Reshaping a minibinder for a DUF3846 protein

We begin with a 67-residue minibinder that rests the side chains of its beta strands against a patch of strand and loop on its target, a DUF3846 domain-containing protein from the Bacillus cereus group. Every structure and every effect on binding here is a computed estimate, not a measurement.

The target sequence: MNLQGVMTMSNQIQVITVATGEMPVLRPNWEYSHENMNKAVGGWLEAVRVSETVVLWINEEGQINDLPVNFFLLDSSENPINRIHGNVIFTGLDEAGSTVGLKPEDIELIERRFVNRAGFVHYK

The starting binder: MTEKQYKRFLEKLKELPDPVVDVELFPDENGEPWAAKITTESGEKLYKAFGDDENYDFGFYPAEVIQ

Let's see how the two meet. The binder's Trp34, Ala35 and Tyr47 gather around the target's Phe72 and Pro80, while its Phe26 leans on target Asn79 and Pro80. Binder Lys37 hydrogen-bonds to the target loop from Ser77 to Asn79. At each step we alter the best design so far and compare the variant with it.

1. We start with F26L+F60M, and predicted target engagement falls far below that of the starting design. The variant has no reliable placement, so we have only the old contacts to go on. Binder Phe26, in the first strand, lies against target Asn79 and Pro80, whereas binder Phe60, in the fourth, has no lasting contact with the target. Losing the first ring may cost packing and losing the second may disturb the fold, but we cannot separate the two. We keep neither substitution.

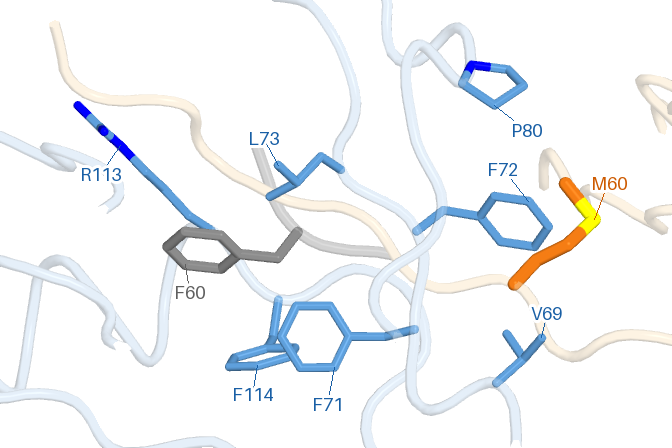
F60M, with the variant laid onto the earlier pose, shows the old side chain in gray, the new in orange, and target residues including Phe71, Phe72 and Phe114 in blue. The close-ups each come from a single predicted structure, whose polar contacts are dashed; the text follows the consensus of the predictions, so the two can differ.

2. Next comes P62K+V65L, which the model says leaves the interface about as strong as before. Neither original residue holds steadily to the target. Now the pose shifts: Lys62, in a binder loop, meets target Val121, and Leu65, in the binder's fifth strand, meets target Leu74. Meanwhile binder Lys45 and Asp52 let go of target Asn116 and Val69, respectively. Gains and losses may simply cancel, and we stay with the starting design.

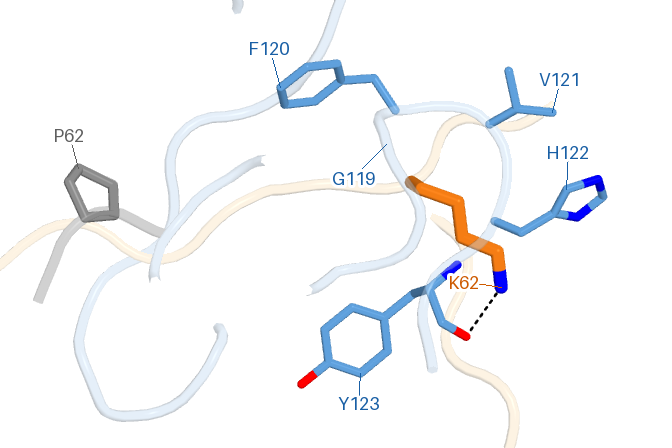
P62K is shown near target Phe120, Val121 and His122, with the old binder laid onto the new pose.

3. For K37L+V65A, the expected effect on affinity is severely detrimental, and no trustworthy pose emerges. Binder Lys37, in the second strand, normally hydrogen-bonds to target Asn79 and to the backbone of Ser77 and Glu78, which a leucine side chain cannot do. That is a plausible cause, although trimming binder Val65, which has no stable target contact, could also matter. We drop the pair.

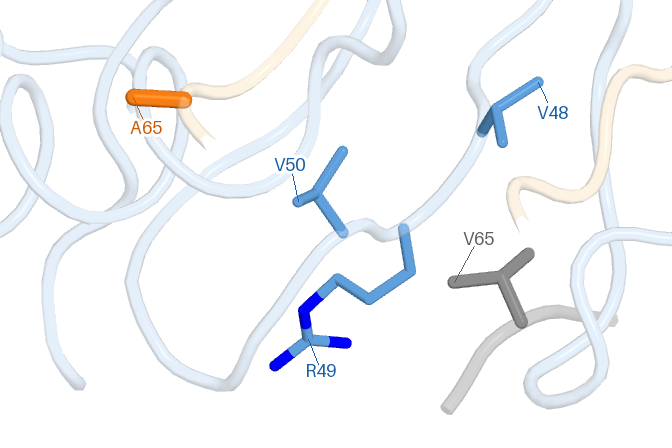
V65A is shown with target Val48, Arg49 and Val50, the variant laid onto the earlier pose.

4. The Y56S+P62I variant is predicted to engage the target about as strongly as the best design so far. Both positions lie in binder loops. Position 56 stays out of regular contact with either side chain, while Ile62 finds target Arg117. Elsewhere, binder Asp52 leaves target Val69 and binder Ile66 leaves target Ile81. It looks like an even trade, and we don't carry it forward.

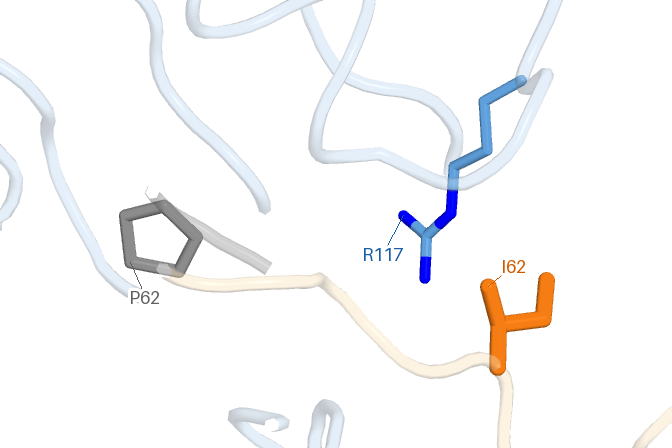
P62I is shown beside target Arg117, with the old binder laid onto the new pose.

5. Applied to the best design so far, Y47R heavily disfavors predicted binding. Binder Tyr47, in the third strand, sits against target Phe72, Leu74 and Pro80 and hydrogen-bonds to the backbone of Glu78. With arginine, the binder finds no convincing position. Presumably a flexible, charged side chain is a poor replacement for a ring on this hydrophobic patch. Tyrosine stays.

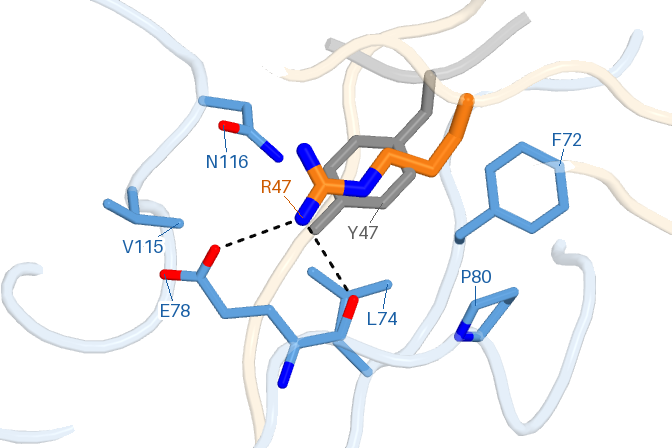
Y47R is shown among target Phe72, Leu74, Glu78 and Pro80.

6. Owing to W34L, the modelled complex weakens. Binder Trp34, in the second strand, spans target Phe72 and the stretch from Pro80 to Arg83. Leucine still touches Ile81, Asn82 and Arg83, and adds a backbone hydrogen bond to that arginine, but it no longer reaches Phe72 or Pro80. The breadth of the indole ring seems to matter, so we retain it.

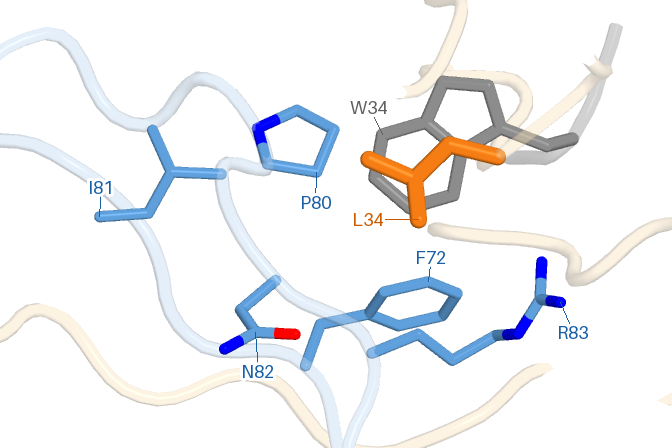
W34L is shown with target Phe72 and the stretch from Pro80 to Arg83.

7. With E64L, predicted target engagement is greatly improved. Binder Glu64, in the fifth strand, only grazes target Val50 and Arg113. Leucine settles among target Phe71, Leu73, Phe90, Arg113 and Phe114, and its backbone hydrogen-bonds to the backbones of Phe72 and Leu74, as in a beta sheet. Binder Asp52 gives up target Val69. Burying a carboxylate is costly, so a likely reading is that leucine can enter this oily pocket and let the strand pair with the target. The E64L variant becomes the best design so far.

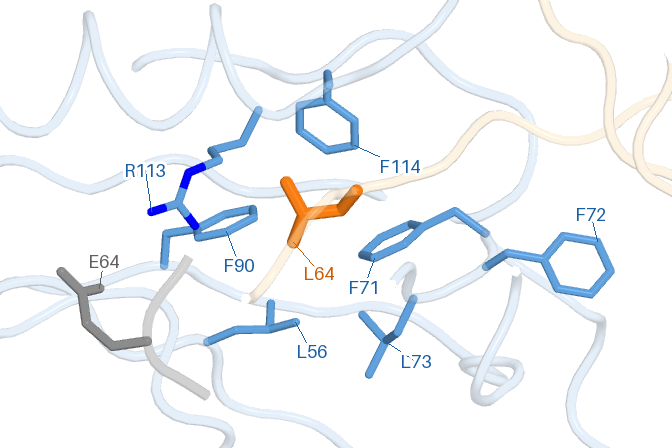
E64L is shown among target Phe71, Leu73, Phe90, Arg113 and Phe114, with the old binder laid onto the new pose.

8. Now Y47I, which the model says sharply weakens the interface. Isoleucine still contacts target Phe72, Leu74 and Pro80, but the hydrogen bond to the Glu78 backbone is gone. Binder Ala49 also parts from target Arg83, and binder Gln67 from target Asp75. Together with the arginine result, this suggests that the site needs tyrosine's combination of a flat ring and a polar tip. We discard the substitution.

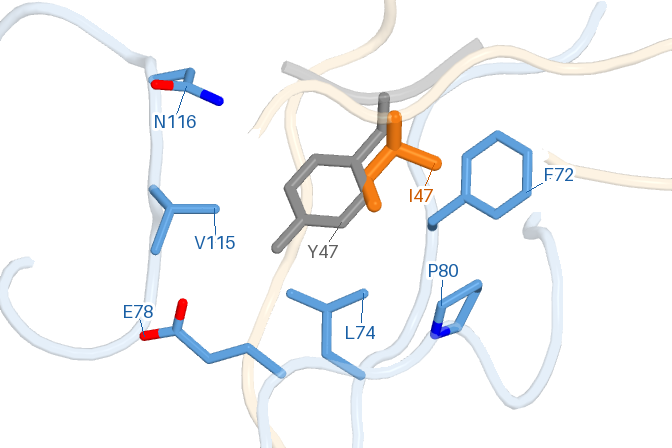
Y47I is shown with target Phe72, Leu74, Glu78 and Pro80.

9. From F50D, essentially no effect on affinity is expected. Phe50, in a binder loop, holds target Arg83 through a backbone hydrogen bond. Aspartate forms a salt bridge with that arginine instead, while binder Lys37 stops resting on target Glu78. A salt bridge may do little more than repay the cost of shedding water, which could be the case here. We keep phenylalanine.

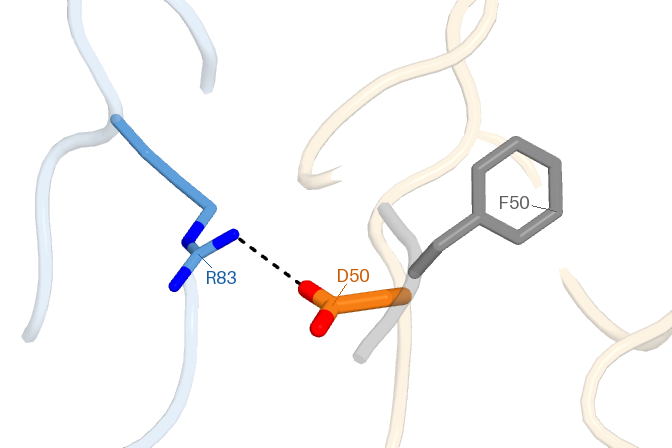
F50D is shown beside target Arg83.

10. The Q67L variant is computed to bind about as strongly as the best design so far. Gln67, at the binder's C-terminus, touches target Asp75; leucine does too, and also reaches Ile81. Chain ends are often mobile, which may be why the added contact earns so little. We leave glutamine in place.

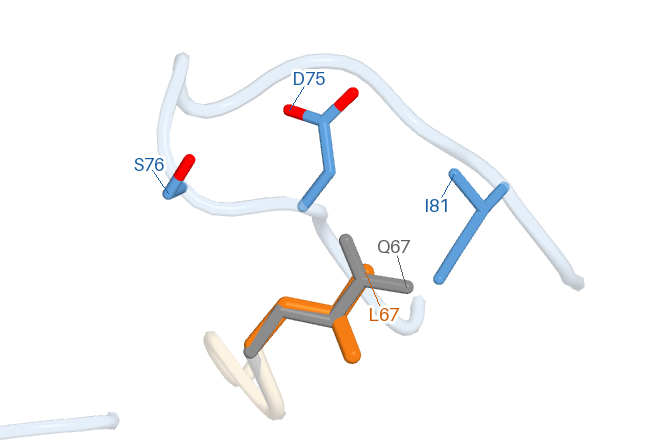
Q67L is shown with target Asp75, Ser76 and Ile81.

11. Applied together, D53N+V65Y favors binding in the prediction. In a binder loop, Asp53 has no regular partner, whereas Asn53 hydrogen-bonds to target Asp66. In the fifth strand, Tyr65 preserves valine's contacts with target Leu74 and Arg113, backbone bonds included, extends to Val115 and Glu78, and hydrogen-bonds to the latter. Binder Lys37 withdraws from target Ser77 and Glu78, while binder Lys45 and Pro62 pick up target Glu78 and Asn116, respectively. The larger side chain could help, as could removing a negative charge near an aspartate, and we can't divide the credit. Both substitutions join E64L.

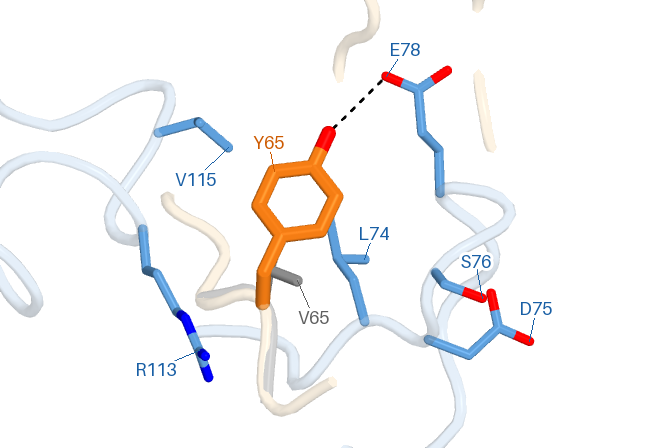
V65Y is shown among target Leu74, Glu78, Arg113 and Val115.

12. Owing to F58M+A63K, the predicted complex weakens greatly. Binder position 58, in the fourth strand, has no persistent target contact before or after. Binder Ala63, in the fifth, tucks against target Phe72 and Leu74 and pairs its backbone with Val115. Lysine keeps that pairing but trades Phe72 for packing against Val115. Binder Lys45 also loses target Glu78 and Asn116, and binder Pro62 loses target Arg117. Crowding at position 63 is plausible, though the methionine may contribute. We take neither.

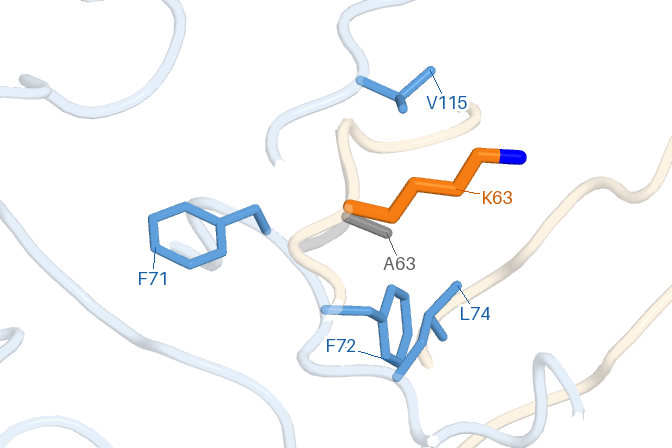
A63K is shown with target Phe71, Phe72, Leu74 and Val115.

13. With Y65F, predicted engagement is comparable to that of the best design so far. Phenylalanine covers the same target residues, Leu74, Glu78, Arg113 and Val115, and maintains the backbone bonds. The hydrogen bond to Glu78 disappears, as does the contact between binder Pro62 and target Asn116. So the hydroxyl at position 65 appears dispensable, but with nothing gained, tyrosine remains.

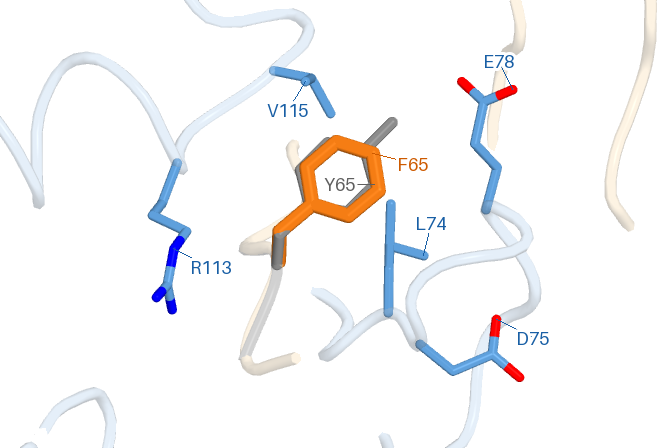
Y65F is shown among target Leu74, Glu78, Arg113 and Val115.

14. The model says F26G weakens the interface by a wide margin. The binder's ring lies on target Asn79 and Pro80, and glycine leaves nothing there to touch them. Glycine also tends to destabilize strands, so both packing and fold may suffer. This agrees with step 1, and here the substitution stands alone. We hold on to Phe26.

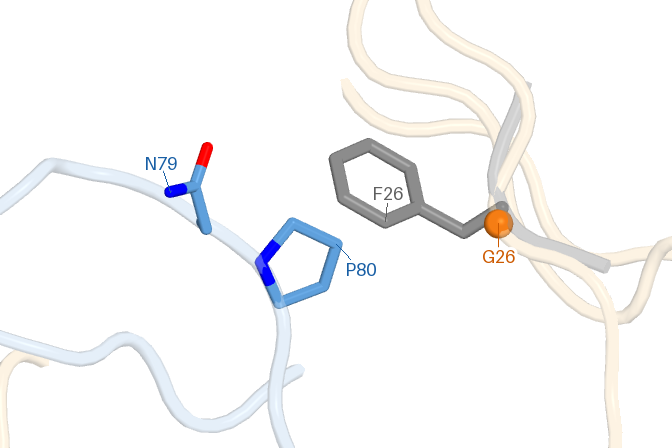
F26G is shown beside target Asn79 and Pro80.

15. For L64W, the expected effect on affinity is detrimental. Tryptophan retains leucine's pocket contacts and backbone pairing, reaches target Val50, and hydrogen-bonds to the backbone of target Ile110. But look at its neighbors: binder Tyr65 loses a backbone hydrogen bond to target Arg113, and binder Ile66 exchanges target Leu73 for Val50. The bulky ring probably nudges the strand out of its best fit. Leucine stays.

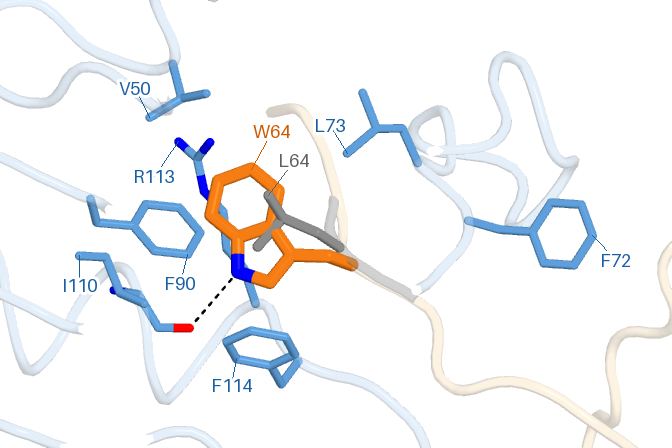
L64W is shown among target Val50, Leu73, Phe90, Ile110 and Phe114.

16. The F50L variant is predicted to engage the target about as well as the best design so far. The backbone hydrogen bond from this binder loop to target Arg83 survives, although binder Ala49 slips off target Phe72. Since aspartate is also tolerated here, the side chain seems to matter little. We make no change.

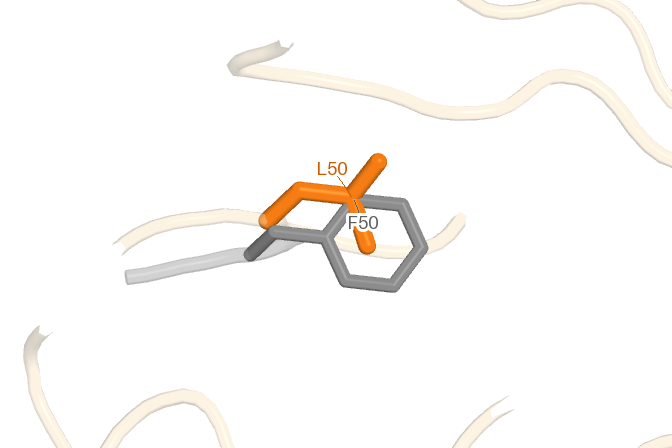
F50L is shown with no target residue near enough to be drawn.

17. Applied to the best design so far, A63E strongly disfavors modelled binding. Like lysine, glutamate keeps target Leu74 and the backbone pairing with Val115, and packs against Val115 while losing Phe72. It even forms a salt bridge with target Arg117. Yet once again binder Lys45 loses its bond to target Asn116, and binder Pro62 comes away from target Arg117. Similar losses with opposite charges point to size as the likely problem. We keep alanine.

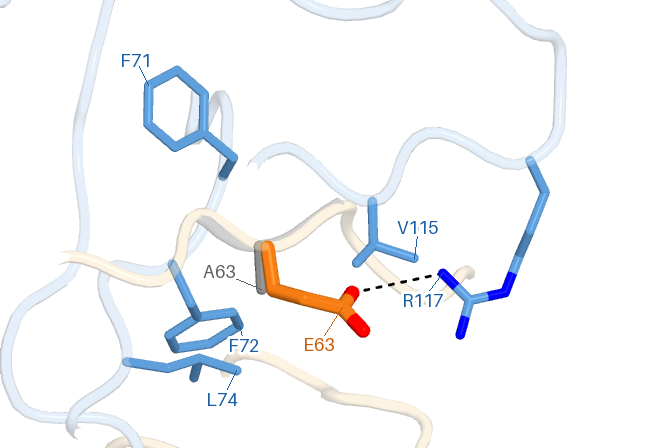
A63E is shown with target Phe72, Leu74, Val115 and Arg117.

18. Owing to K48Y, the predicted complex strengthens. Whether lysine or tyrosine, this residue in the binder's third strand merely brushes target Phe72. Binder Lys37 regains its hydrogen bond to the target's Ser77 backbone, while binder Lys45 and Pro62 lose packing against target Glu78 and Asn116, respectively. These contacts don't explain the improvement. We carry the substitution forward.

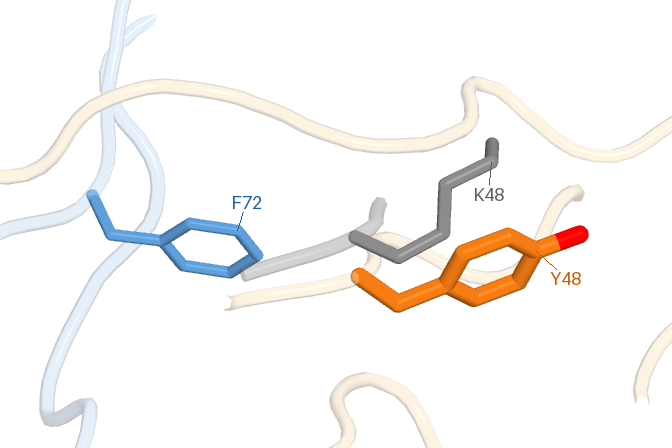
K48Y is shown near target Phe72.

The best design overall is therefore K48Y+D53N+E64L+V65Y. It is predicted to bind far better than the starting design, and its interface is modelled with confidence.

Its sequence: MTEKQYKRFLEKLKELPDPVVDVELFPDENGEPWAAKITTESGEKLYYAFGDNENYDFGFYPALYIQ

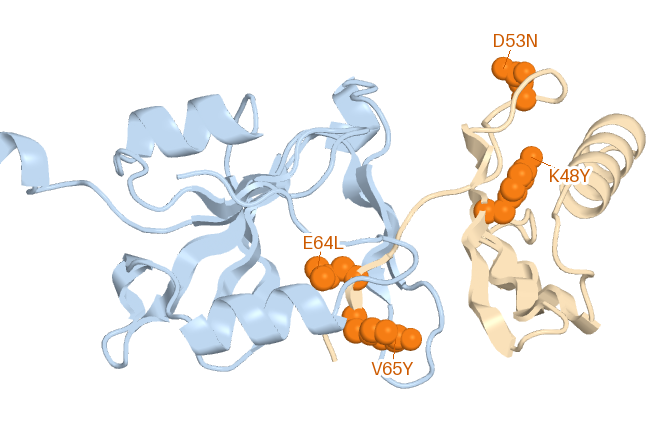
The whole final complex is shown with the target in pale blue, the binder in pale orange, and the side chains that differ from the start as orange spheres.

So what does this target want? The predictions favor a binder that covers the patch around the target's Phe72, Leu74 and Pro80 with aromatic side chains: Phe26, the broad Trp34, and Tyr47 with its hydrogen bond to the target backbone. A hydrogen-bond donor such as binder Lys37 may be worth preserving too, although we only see it replaced as part of a pair.

They also favor backbone pairing between the target and binder residues 62 to 66. Along that stretch, they prefer a small residue at 63 and a medium-sized hydrophobic one at 64, where leucine brings the largest predicted gain by entering the target pocket of Phe71, Leu73, Phe90 and Phe114. At binder position 65, tyrosine and phenylalanine serve about equally, though the gain with Tyr65 cannot be separated from Asn53. Binder Tyr48 is favored for reasons that remain unclear, and positions 50 and 67 tolerate the substitutions tried.

By the same predictions, we should avoid replacing the binder's rings at 26, 34 and 47, putting a long charged side chain at 63, or giving 64 either a negative charge or the bulk of tryptophan. An added salt bridge or hydrogen bond is not expected to make up for disturbing the fit around it.